# Reading the Interface of a Lysozyme Minibinder

## The target and its site

The target is a lysozyme from the fungus Ophiocordyceps australis; the sequence may be one domain of it. Lysozymes break down bacterial cell walls. The binder is a 72-residue minibinder.

Target sequence: MGTCAVLRRVLMSSFLSRLVAQDCIATATGSGVTINANEYGAIVSWAFNVGCPAARSSTLIRRLNRDESPQTVISEELPKWNKGNGKVLPGLVRRRRAEVELAEKPTSDPGLPAAGC

Starting binder sequence: SIEKLSPEEIARIIAYAYETGRGNISFMNKVLKRIPEEKKDEVIERLKAYRDASDDEEIKDDLSDVIYALED

In silico complex, binder last:
Amino acid sequence: MGTCAVLRRVLMSSFLSRLVAQDCIATATGSGVTINANEYGAIVSWAFNVGCPAARSSTLIRRLNRDESPQTVISEELPKWNKGNGKVLPGLVRRRRAEVELAEKPTSDPGLPAAGC
Amino acid sequence: SIEKLSPEEIARIIAYAYETGRGNISFMNKVLKRIPEEKKDEVIERLKAYRDASDDEEIKDDLSDVIYALED
């Protein structure tokens, strides 16, 4: 079978939610978007944390889809996502900073376009 | 509806959401607005207990943010 369908019989775990975030980013980005594994990991972590509807409708994704530099987009857009319940949350500030730092680490490993299974 | 639940039930729902990967900022924003003011202190207390009992550092961090968001 050559499909990338991930079937989880075990089911209602945080692993499944991470797969949802990966699928969210892969489907929200256009086929021309190319990012490395560290950039992809940062964006997936962010999408998991903010939720797919918010991630899909974000300026971050729109800028990627306009072929803006992934490094510029990530470093500028991620820090904006630091609020919950109307307040800047210290854990979100730390999380966004760590995600930007991950994205900034060089790698030749690809993130998008997603490899086939 | 959240308004009718005990503080224990509210804290359990929140902790379970994060433990199962359903907790996120959208969930936080929807749920925390609906917690009655008179129940907030006990909900916070119960969430601290869930955080302190967890072995998962990501869940502990998430619950700390929820607690911070509830505290004024």

Everything below, structures and outcomes alike, is computed by a model judging the interface, not measured. Whether any of these designs really binds is unknown.

The site mixes helices and loops. Target residues Phe48, Val50, Leu89 and Leu92 offer nonpolar surface, Arg18, Arg95 and Lys87 bring positive charge, and Asn49 and Asn85 are polar. The binder meets this surface with a loop around Gly21, helix 2 and helix 4. Each variant below is compared with the baseline, the best design so far.

## Helix 2 and its nonpolar face

What happens with Tyr16 to Thr in helix 1 and Ser26 to Glu in helix 2?

Prediction: the pair is expected to help, and becomes the baseline. Residue 16 has no steady target contact before or after. Ser26 only grazes the target's Val50, while Glu26 also reaches Gly51 and Pro53, perhaps because it is longer. Elsewhere, binder Asp61 gains a salt bridge with target Arg94 as Glu58 loses one with Arg18. The two replacements are not separated.

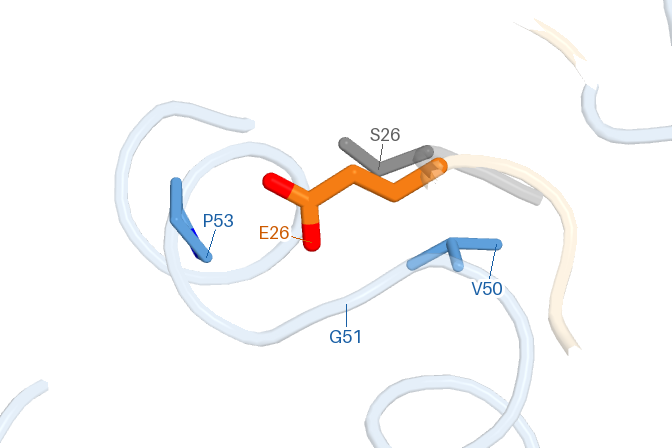
Ser26 to Glu near target Val50, Gly51 and Pro53, with the old side chain gray, the new one orange and target residues blue. Each close-up shows one of several predicted models, with close polar atoms joined by dashes; some don't hold up in repeat predictions, and the text doesn't count them.

What if helix 2 takes Ile25 to Gln and Met28 to Leu, while helix 4 takes Asp62 to Glu?

Prediction: binding is strongly diminished, so the baseline stays. Ile25 lies against the target's Asn49, Val50 and Leu92, Met28 against Gly84 and Leu89, and Asp62 pairs with Arg95. In the variant the model finds no placement it trusts. Polar Gln probably suits the nonpolar neighbors of Ile25 poorly, but the three replacements share the result.

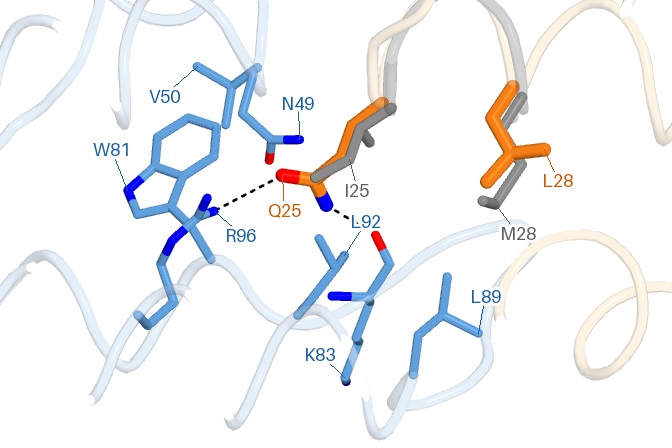
Ile25 to Gln and Met28 to Leu, with target Asn49, Val50, Leu89 and Leu92 among the residues drawn.

What do Ile25 to Thr and Met28 to Gln do, both on helix 2?

Prediction: this ranks far worse, and the baseline holds. The contacts at stake are again those of Ile25 with target Asn49, Val50 and Leu92, and of Met28 with Gly84 and Leu89. No reliable pose replaces them. Both new side chains are more polar, a likely handicap against the target's Val50, Leu89 and Leu92.

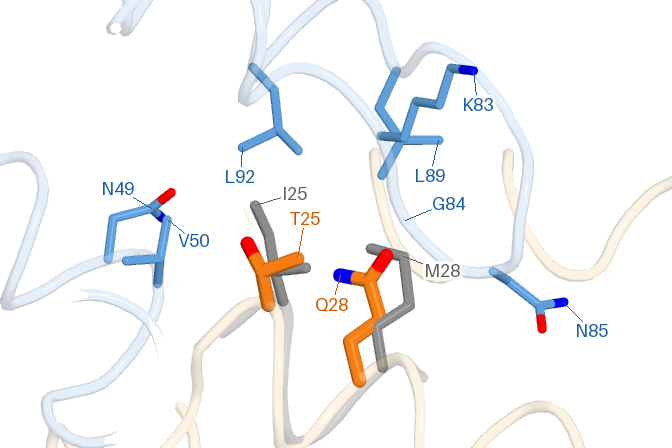
Ile25 to Thr and Met28 to Gln, with target Asn49, Val50, Leu89 and Leu92 among the residues drawn.

What about Met28 to Lys and Leu32 to Lys on helix 2, with Glu58 to Arg on helix 4?

Prediction: the variant is expected to hurt badly; the baseline is unchanged. Met28 rests on target Gly84 and Leu89, Leu32 on Asn85, and Glu58 sits lightly by Arg95. The new complex cannot be placed with confidence. Three positive charges arrive at a site already rich in Lys and Arg, so repulsion is a reasonable suspicion.

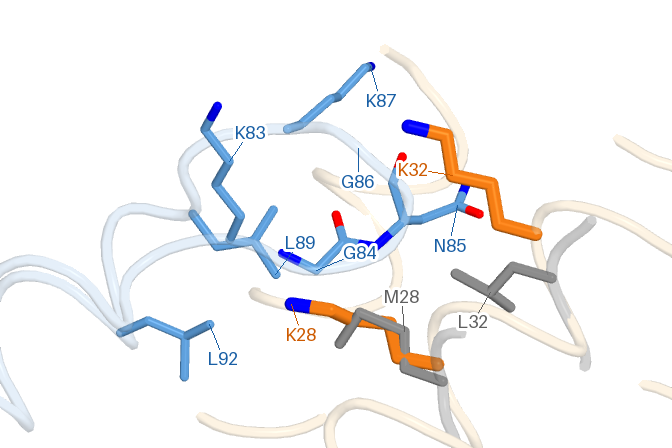
Met28 to Lys and Leu32 to Lys, laid onto the earlier design's pose, with target Lys83, Asn85, Lys87 and Leu89 among the residues drawn.

What changes with Lys33 to Glu on helix 2 and Asp61 to Glu on helix 4?

Prediction: almost nothing; the variant ranks level, and the baseline is kept. Residue 33 touches target Asn85 only lightly either way. Glu61 keeps the salt bridge with Arg94 and adds contact with Gly91, and the binder's Thr20 gains a backbone hydrogen bond to Ser13. Keeping the acid at 61 probably preserves its pairing, but the added contacts bring no predicted gain.

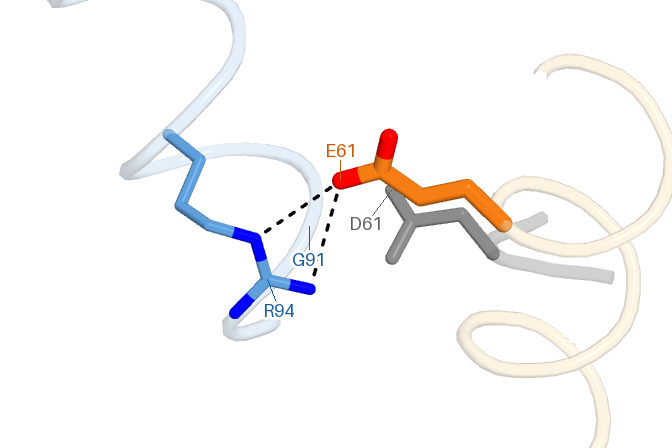
Asp61 to Glu beside target Gly91 and Arg94.

## The loop before helix 2, and the far end of helix 4

What follows from Gly21 to Ile in the loop and Glu58 to Asp in helix 4?

Prediction: binding is sharply diminished, leaving the baseline in place. Gly21 lies lightly against the target's Phe48, and Glu58 lightly against Arg95. Neither contact can be traced in the variant, whose pose is unreliable. Ile is much bulkier than Gly and may not fit, while Asp keeps the charge of Glu but is shorter. The data do not say which matters more.

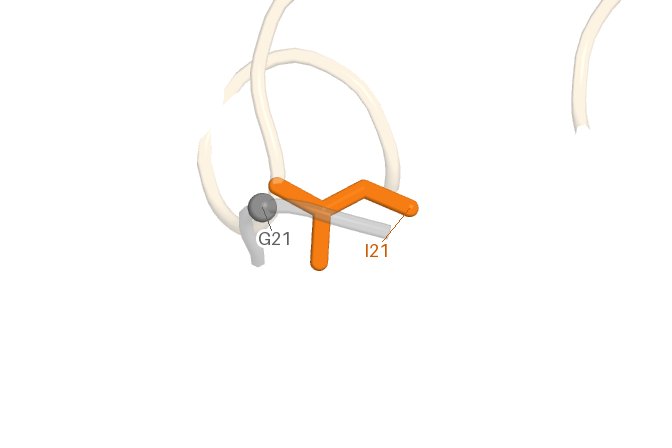
Gly21 to Ile, with no target residue close enough to be drawn.

How does the design respond to Ile25 to Met on helix 2 and Glu71 to Leu near the end of helix 4?

Prediction: it ranks worse, and the baseline remains. Yet the listed contacts survive: residue 25 still lies against target Asn49, Val50 and Leu92 and keeps its backbone hydrogen bond with Asn49, and residue 71 still makes its backbone hydrogen bond to Lys87. The contacts do not explain the loss. Removing a negative charge near Lys87 is one possible reason.

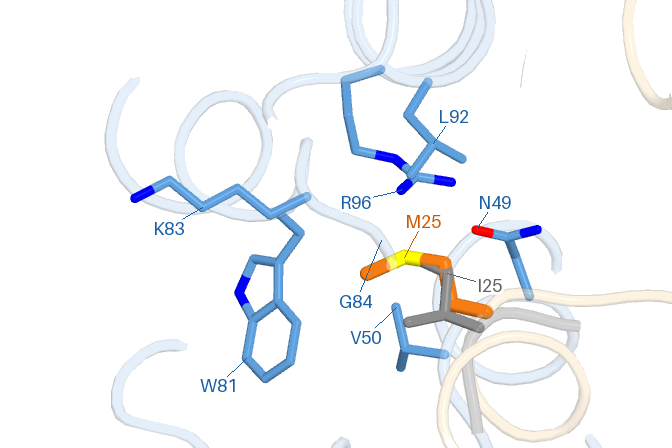
Ile25 to Met, with target Asn49, Val50 and Leu92 among the residues drawn.

What do Asn24 to Tyr in the loop and Asn29 to Gln on helix 2 bring?

Prediction: the pair is expected to hurt greatly, and the baseline stands. The Asn24 side chain hydrogen-bonds to the backbone of target Phe48 and lies on Asn49; the Asn29 side chain hydrogen-bonds to the backbone of Asn85. The variant yields no dependable pose. Both new side chains are larger, which may disturb these close polar contacts.

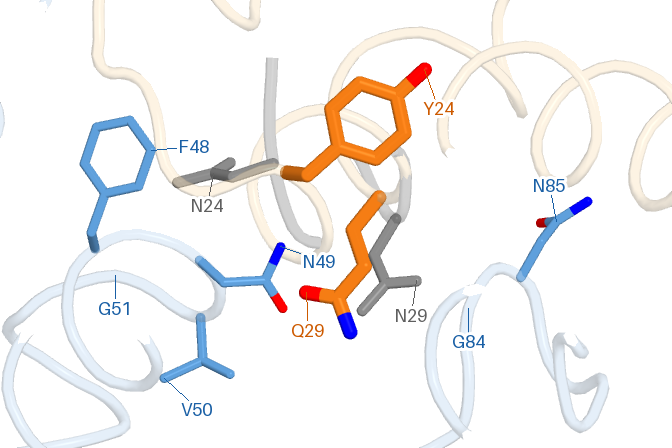
Asn24 to Tyr and Asn29 to Gln, with target Phe48, Asn49, Gly84 and Asn85 among the residues drawn.

Does it matter if Lys33 becomes Ser on helix 2 and Tyr68 becomes Val on helix 4?

Prediction: hardly; the variant ranks about even, and the baseline is retained. Residue 33 still only brushes target Asn85. Val68 keeps the backbone hydrogen bond to Lys87 and the contact with Leu89, but loses Pro90. Val is smaller than Tyr yet still nonpolar, which may be enough beside Leu89.

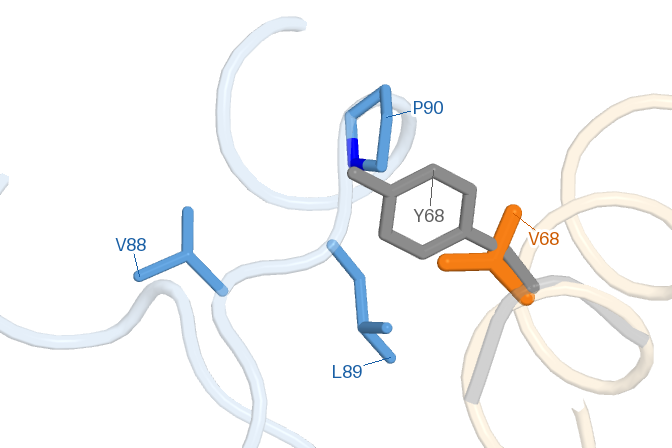
Tyr68 to Val near target Val88, Leu89 and Pro90.

## Helix 4 and the arginines, with helix 2 revisited

What is the effect of Asp62 to Tyr and Asp65 to Ser, both on helix 4?

Prediction: binding is greatly diminished, and the baseline is untouched. Asp62 gives up its salt bridge with target Arg95, and Tyr62 finds no steady contact. Ser65 touches Leu89 and Gly91 only weakly, where Asp65 also hydrogen-bonds to the backbone of Gly91 and Leu92. Asp61 loses Arg94 as well. Lost negative charge facing arginine is a likely contributor.

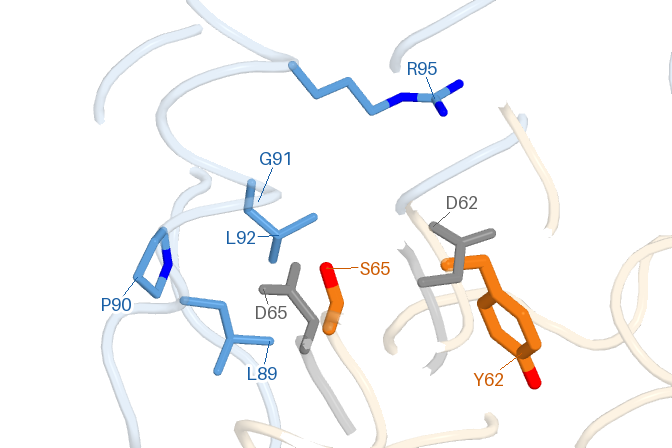
Asp62 to Tyr and Asp65 to Ser, with target Leu89, Gly91, Leu92 and Arg95 among the residues drawn.

What happens when helix 2 takes Ile25 to Tyr and helix 4 takes Ala69 to His?

Prediction: the variant ranks far worse; the baseline persists. Ile25 sits against target Asn49, Val50 and Leu92, and Ala69 makes a backbone hydrogen bond to Lys87. The model cannot settle the changed complex. Both replacements add a bulky ring, so crowding is plausible, though neither is tested alone.

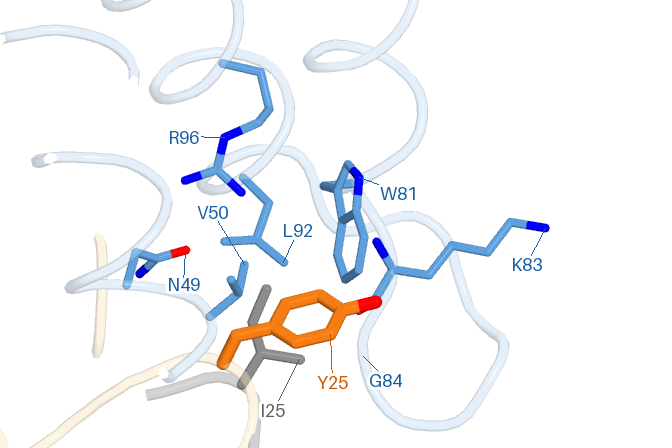
Ile25 to Tyr, with target Asn49, Val50 and Leu92 among the residues drawn.

What do the neighboring replacements Leu32 to Lys and Lys33 to Glu do on helix 2?

Prediction: they are expected to hurt strongly, so the baseline carries on. Lys32 still lies against target Asn85, but Glu33 loses its light touch there, and Asp62 loses its salt bridge with Arg95. Lys33 to Glu ranks level when paired with Asp61 to Glu, so suspicion leans toward Lys32, whose positive charge may be unwelcome here.

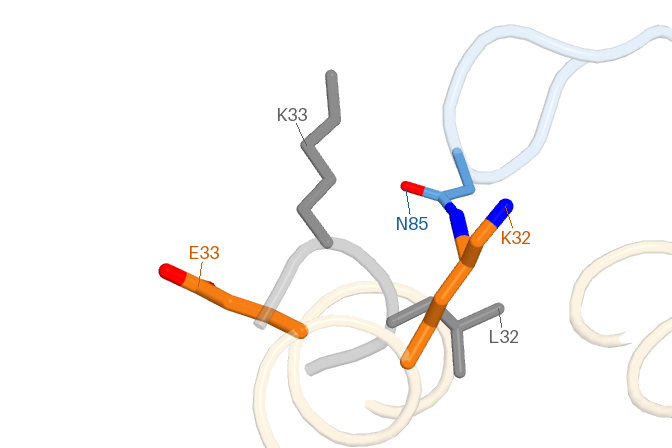
Leu32 to Lys and Lys33 to Glu beside target Asn85.

What if Asn24 becomes Ile in the loop and Leu32 becomes Asn on helix 2?

Prediction: binding drops markedly, and the baseline is not replaced. Ile24 cannot make the side-chain hydrogen bond that Asn24 offers the backbone of target Phe48, and it only skims Asn49. Asn32 gains a hydrogen bond to Asn85, but the whole pose shifts: Ile25 loses Asn49 and Met28 loses Leu89. New contacts, including Asp56 with Arg18, do not make up for this.

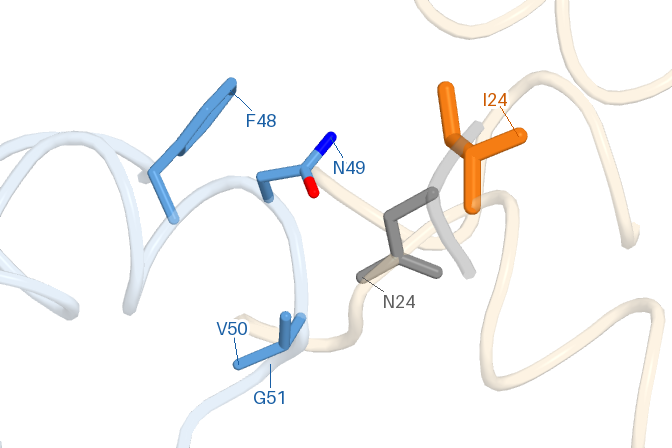
Asn24 to Ile near target Phe48, Asn49, Val50 and Gly51.

What comes of Glu26 to Lys and Lys33 to His on helix 2, plus Glu71 to Ala on helix 4?

Prediction: this ranks much worse, and the baseline is kept. Lys26 loses the light contacts with target Val50, Gly51 and Pro53. His33 still grazes Asn85, while Ala71 swaps a backbone hydrogen bond to Lys87 for a faint touch. Lys is about as long as Glu, so length alone cannot explain position 26; the reversed charge may matter.

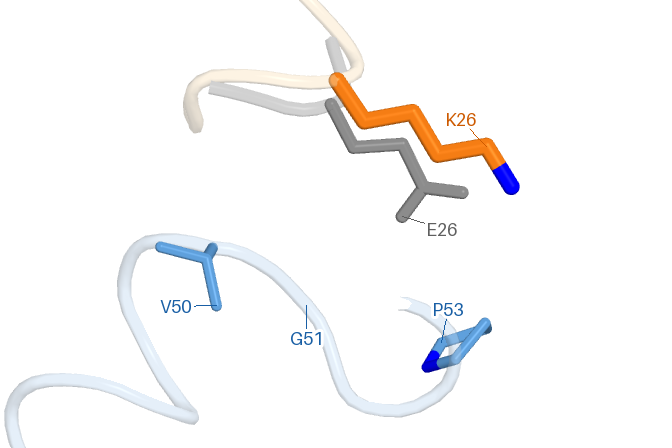
Glu26 to Lys near target Val50, Gly51 and Pro53.

What do Ile25 to His and Met28 to Leu on helix 2 do alongside Glu58 to Gln on helix 4?

Prediction: a large loss of binding is expected; the baseline endures. Ile25 and Met28 supply contacts with target Asn49, Val50, Leu92, Gly84 and Leu89, and Glu58 lies near Arg95. No trustworthy arrangement emerges afterward. His is more polar than Ile, and Gln lacks the charge of Glu; either could contribute.

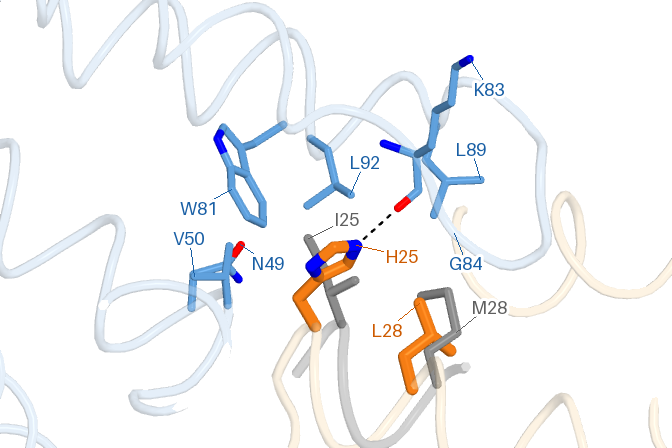
Ile25 to His and Met28 to Leu, with target Asn49, Val50, Leu89 and Leu92 among the residues drawn.

## Helix 4 beside Gly91 and Leu92

What happens with Ile59 to Val and Asp65 to Ser on helix 4?

Prediction: the pair is predicted to boost binding and becomes the baseline. Residue 59 has no steady target contact in either form. Ser65 keeps only light contact with target Leu89, Gly91 and Leu92, Asn24 no longer lies on Asn49, and Asp61 loses Arg94. Glu58 does regain its salt bridge with Arg18, but the contacts as a whole do not clearly explain the gain.

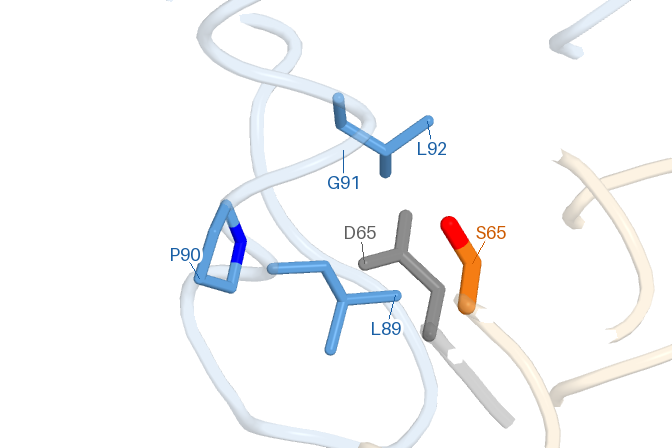
Asp65 to Ser near target Leu89, Pro90, Gly91 and Leu92.

What do Lys33 to Ser on helix 2, Ser65 to Asn on helix 4 and Asp72 to Phe at the chain end do together?

Prediction: the variant ranks better and is the new baseline. Asn65 rests firmly on target Gly91 and Leu92, perhaps because it is larger than Ser. Residues 33 and 72 keep only slight contacts, with Asn85 and Lys87. The backbone hydrogen bond to Lys87 passes from Tyr68 to Ala69. Credit belongs to the set.

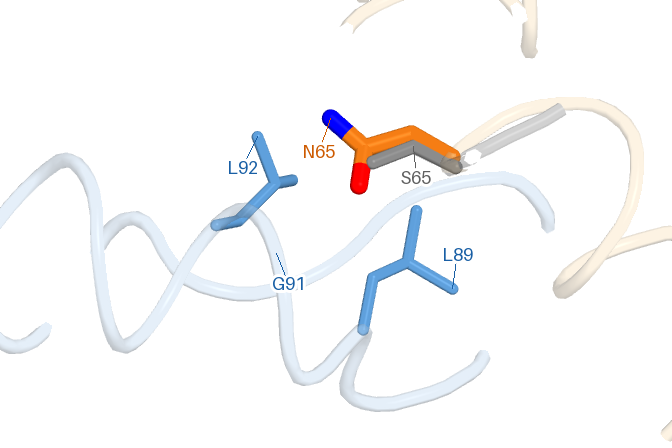
Ser65 to Asn near target Leu89, Gly91 and Leu92.

What about Gly21 to His in the loop and Ala69 to Gln on helix 4?

Prediction: binding is heavily diminished, and the baseline stays. Gly21 makes a backbone hydrogen bond to target Ser17; Ala69 makes one to Lys87 and lies against Leu89. The variant has no dependable pose. Both replacements put a large side chain where a very small one sits, so crowding is a fair inference.

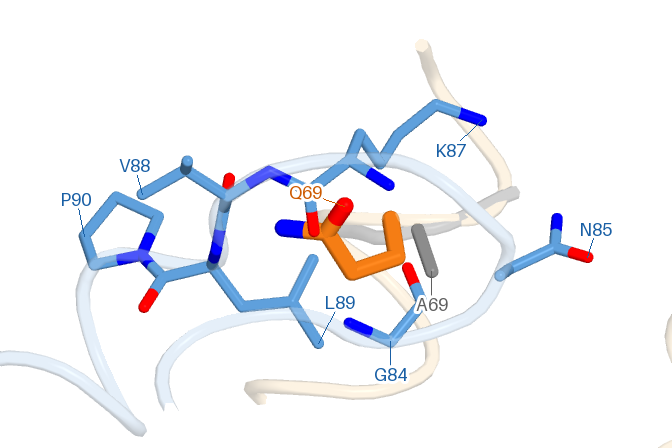
Ala69 to Gln, laid onto the earlier design's pose, with target Lys87, Leu89 and Pro90 among the residues drawn.

## The whole interface

The best design is therefore the one carrying Thr16, Glu26, Ser33, Val59, Asn65 and Phe72. It ranks far better than the start, and its modelled interface is confident.

Final binder sequence: SIEKLSPEEIARIIATAYETGRGNIEFMNKVLSRIPEEKKDEVIERLKAYRDASDDEEVKDDLSNVIYALEF

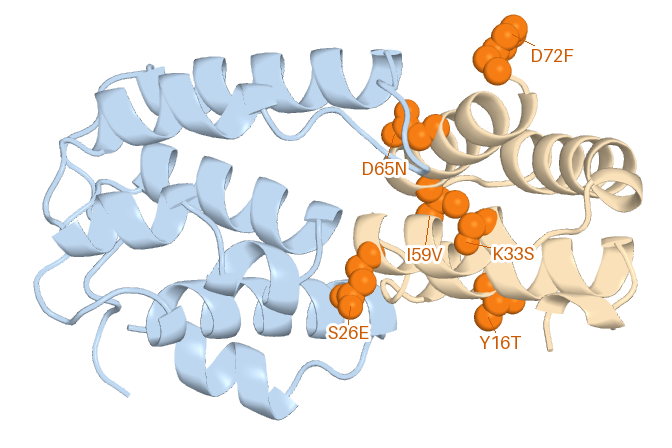
The whole final complex, with target pale blue, binder pale orange and the side chains that differ from the start as orange spheres.

## What this target wants from a binder

The predictions favor a nonpolar helix 2 face: Ile25 against the target's Asn49, Val50 and Leu92, Met28 against Gly84 and Leu89, and Leu32 against Asn85. Every replacement tried at these positions sits in a variant that ranks worse, even Met25, which keeps its contacts. Since each came with others, no single one is proven at fault.

Small residues are favored at Gly21 and Ala69, where backbone hydrogen bonds meet Ser17 and Lys87. Asn is favored at 24 and 29; larger side chains there appear only in losing combinations.

Negative charge is favored on helix 4. In the final model Glu58 pairs with both Arg18 and Arg95, and variants replacing Glu58 or Asp62 all do poorly. Position 65 accepts Ser and favors Asn, each within a winning set. Glu26 is favored over Lys, again with other changes present.

Some positions look forgiving: Lys33 to Glu or Ser, Asp61 to Glu and Tyr68 to Val can each appear without a predicted loss. The things to avoid are added positive charge, polar replacements on the Ile25 and Met28 face, and bulk at Gly21 or Ala69.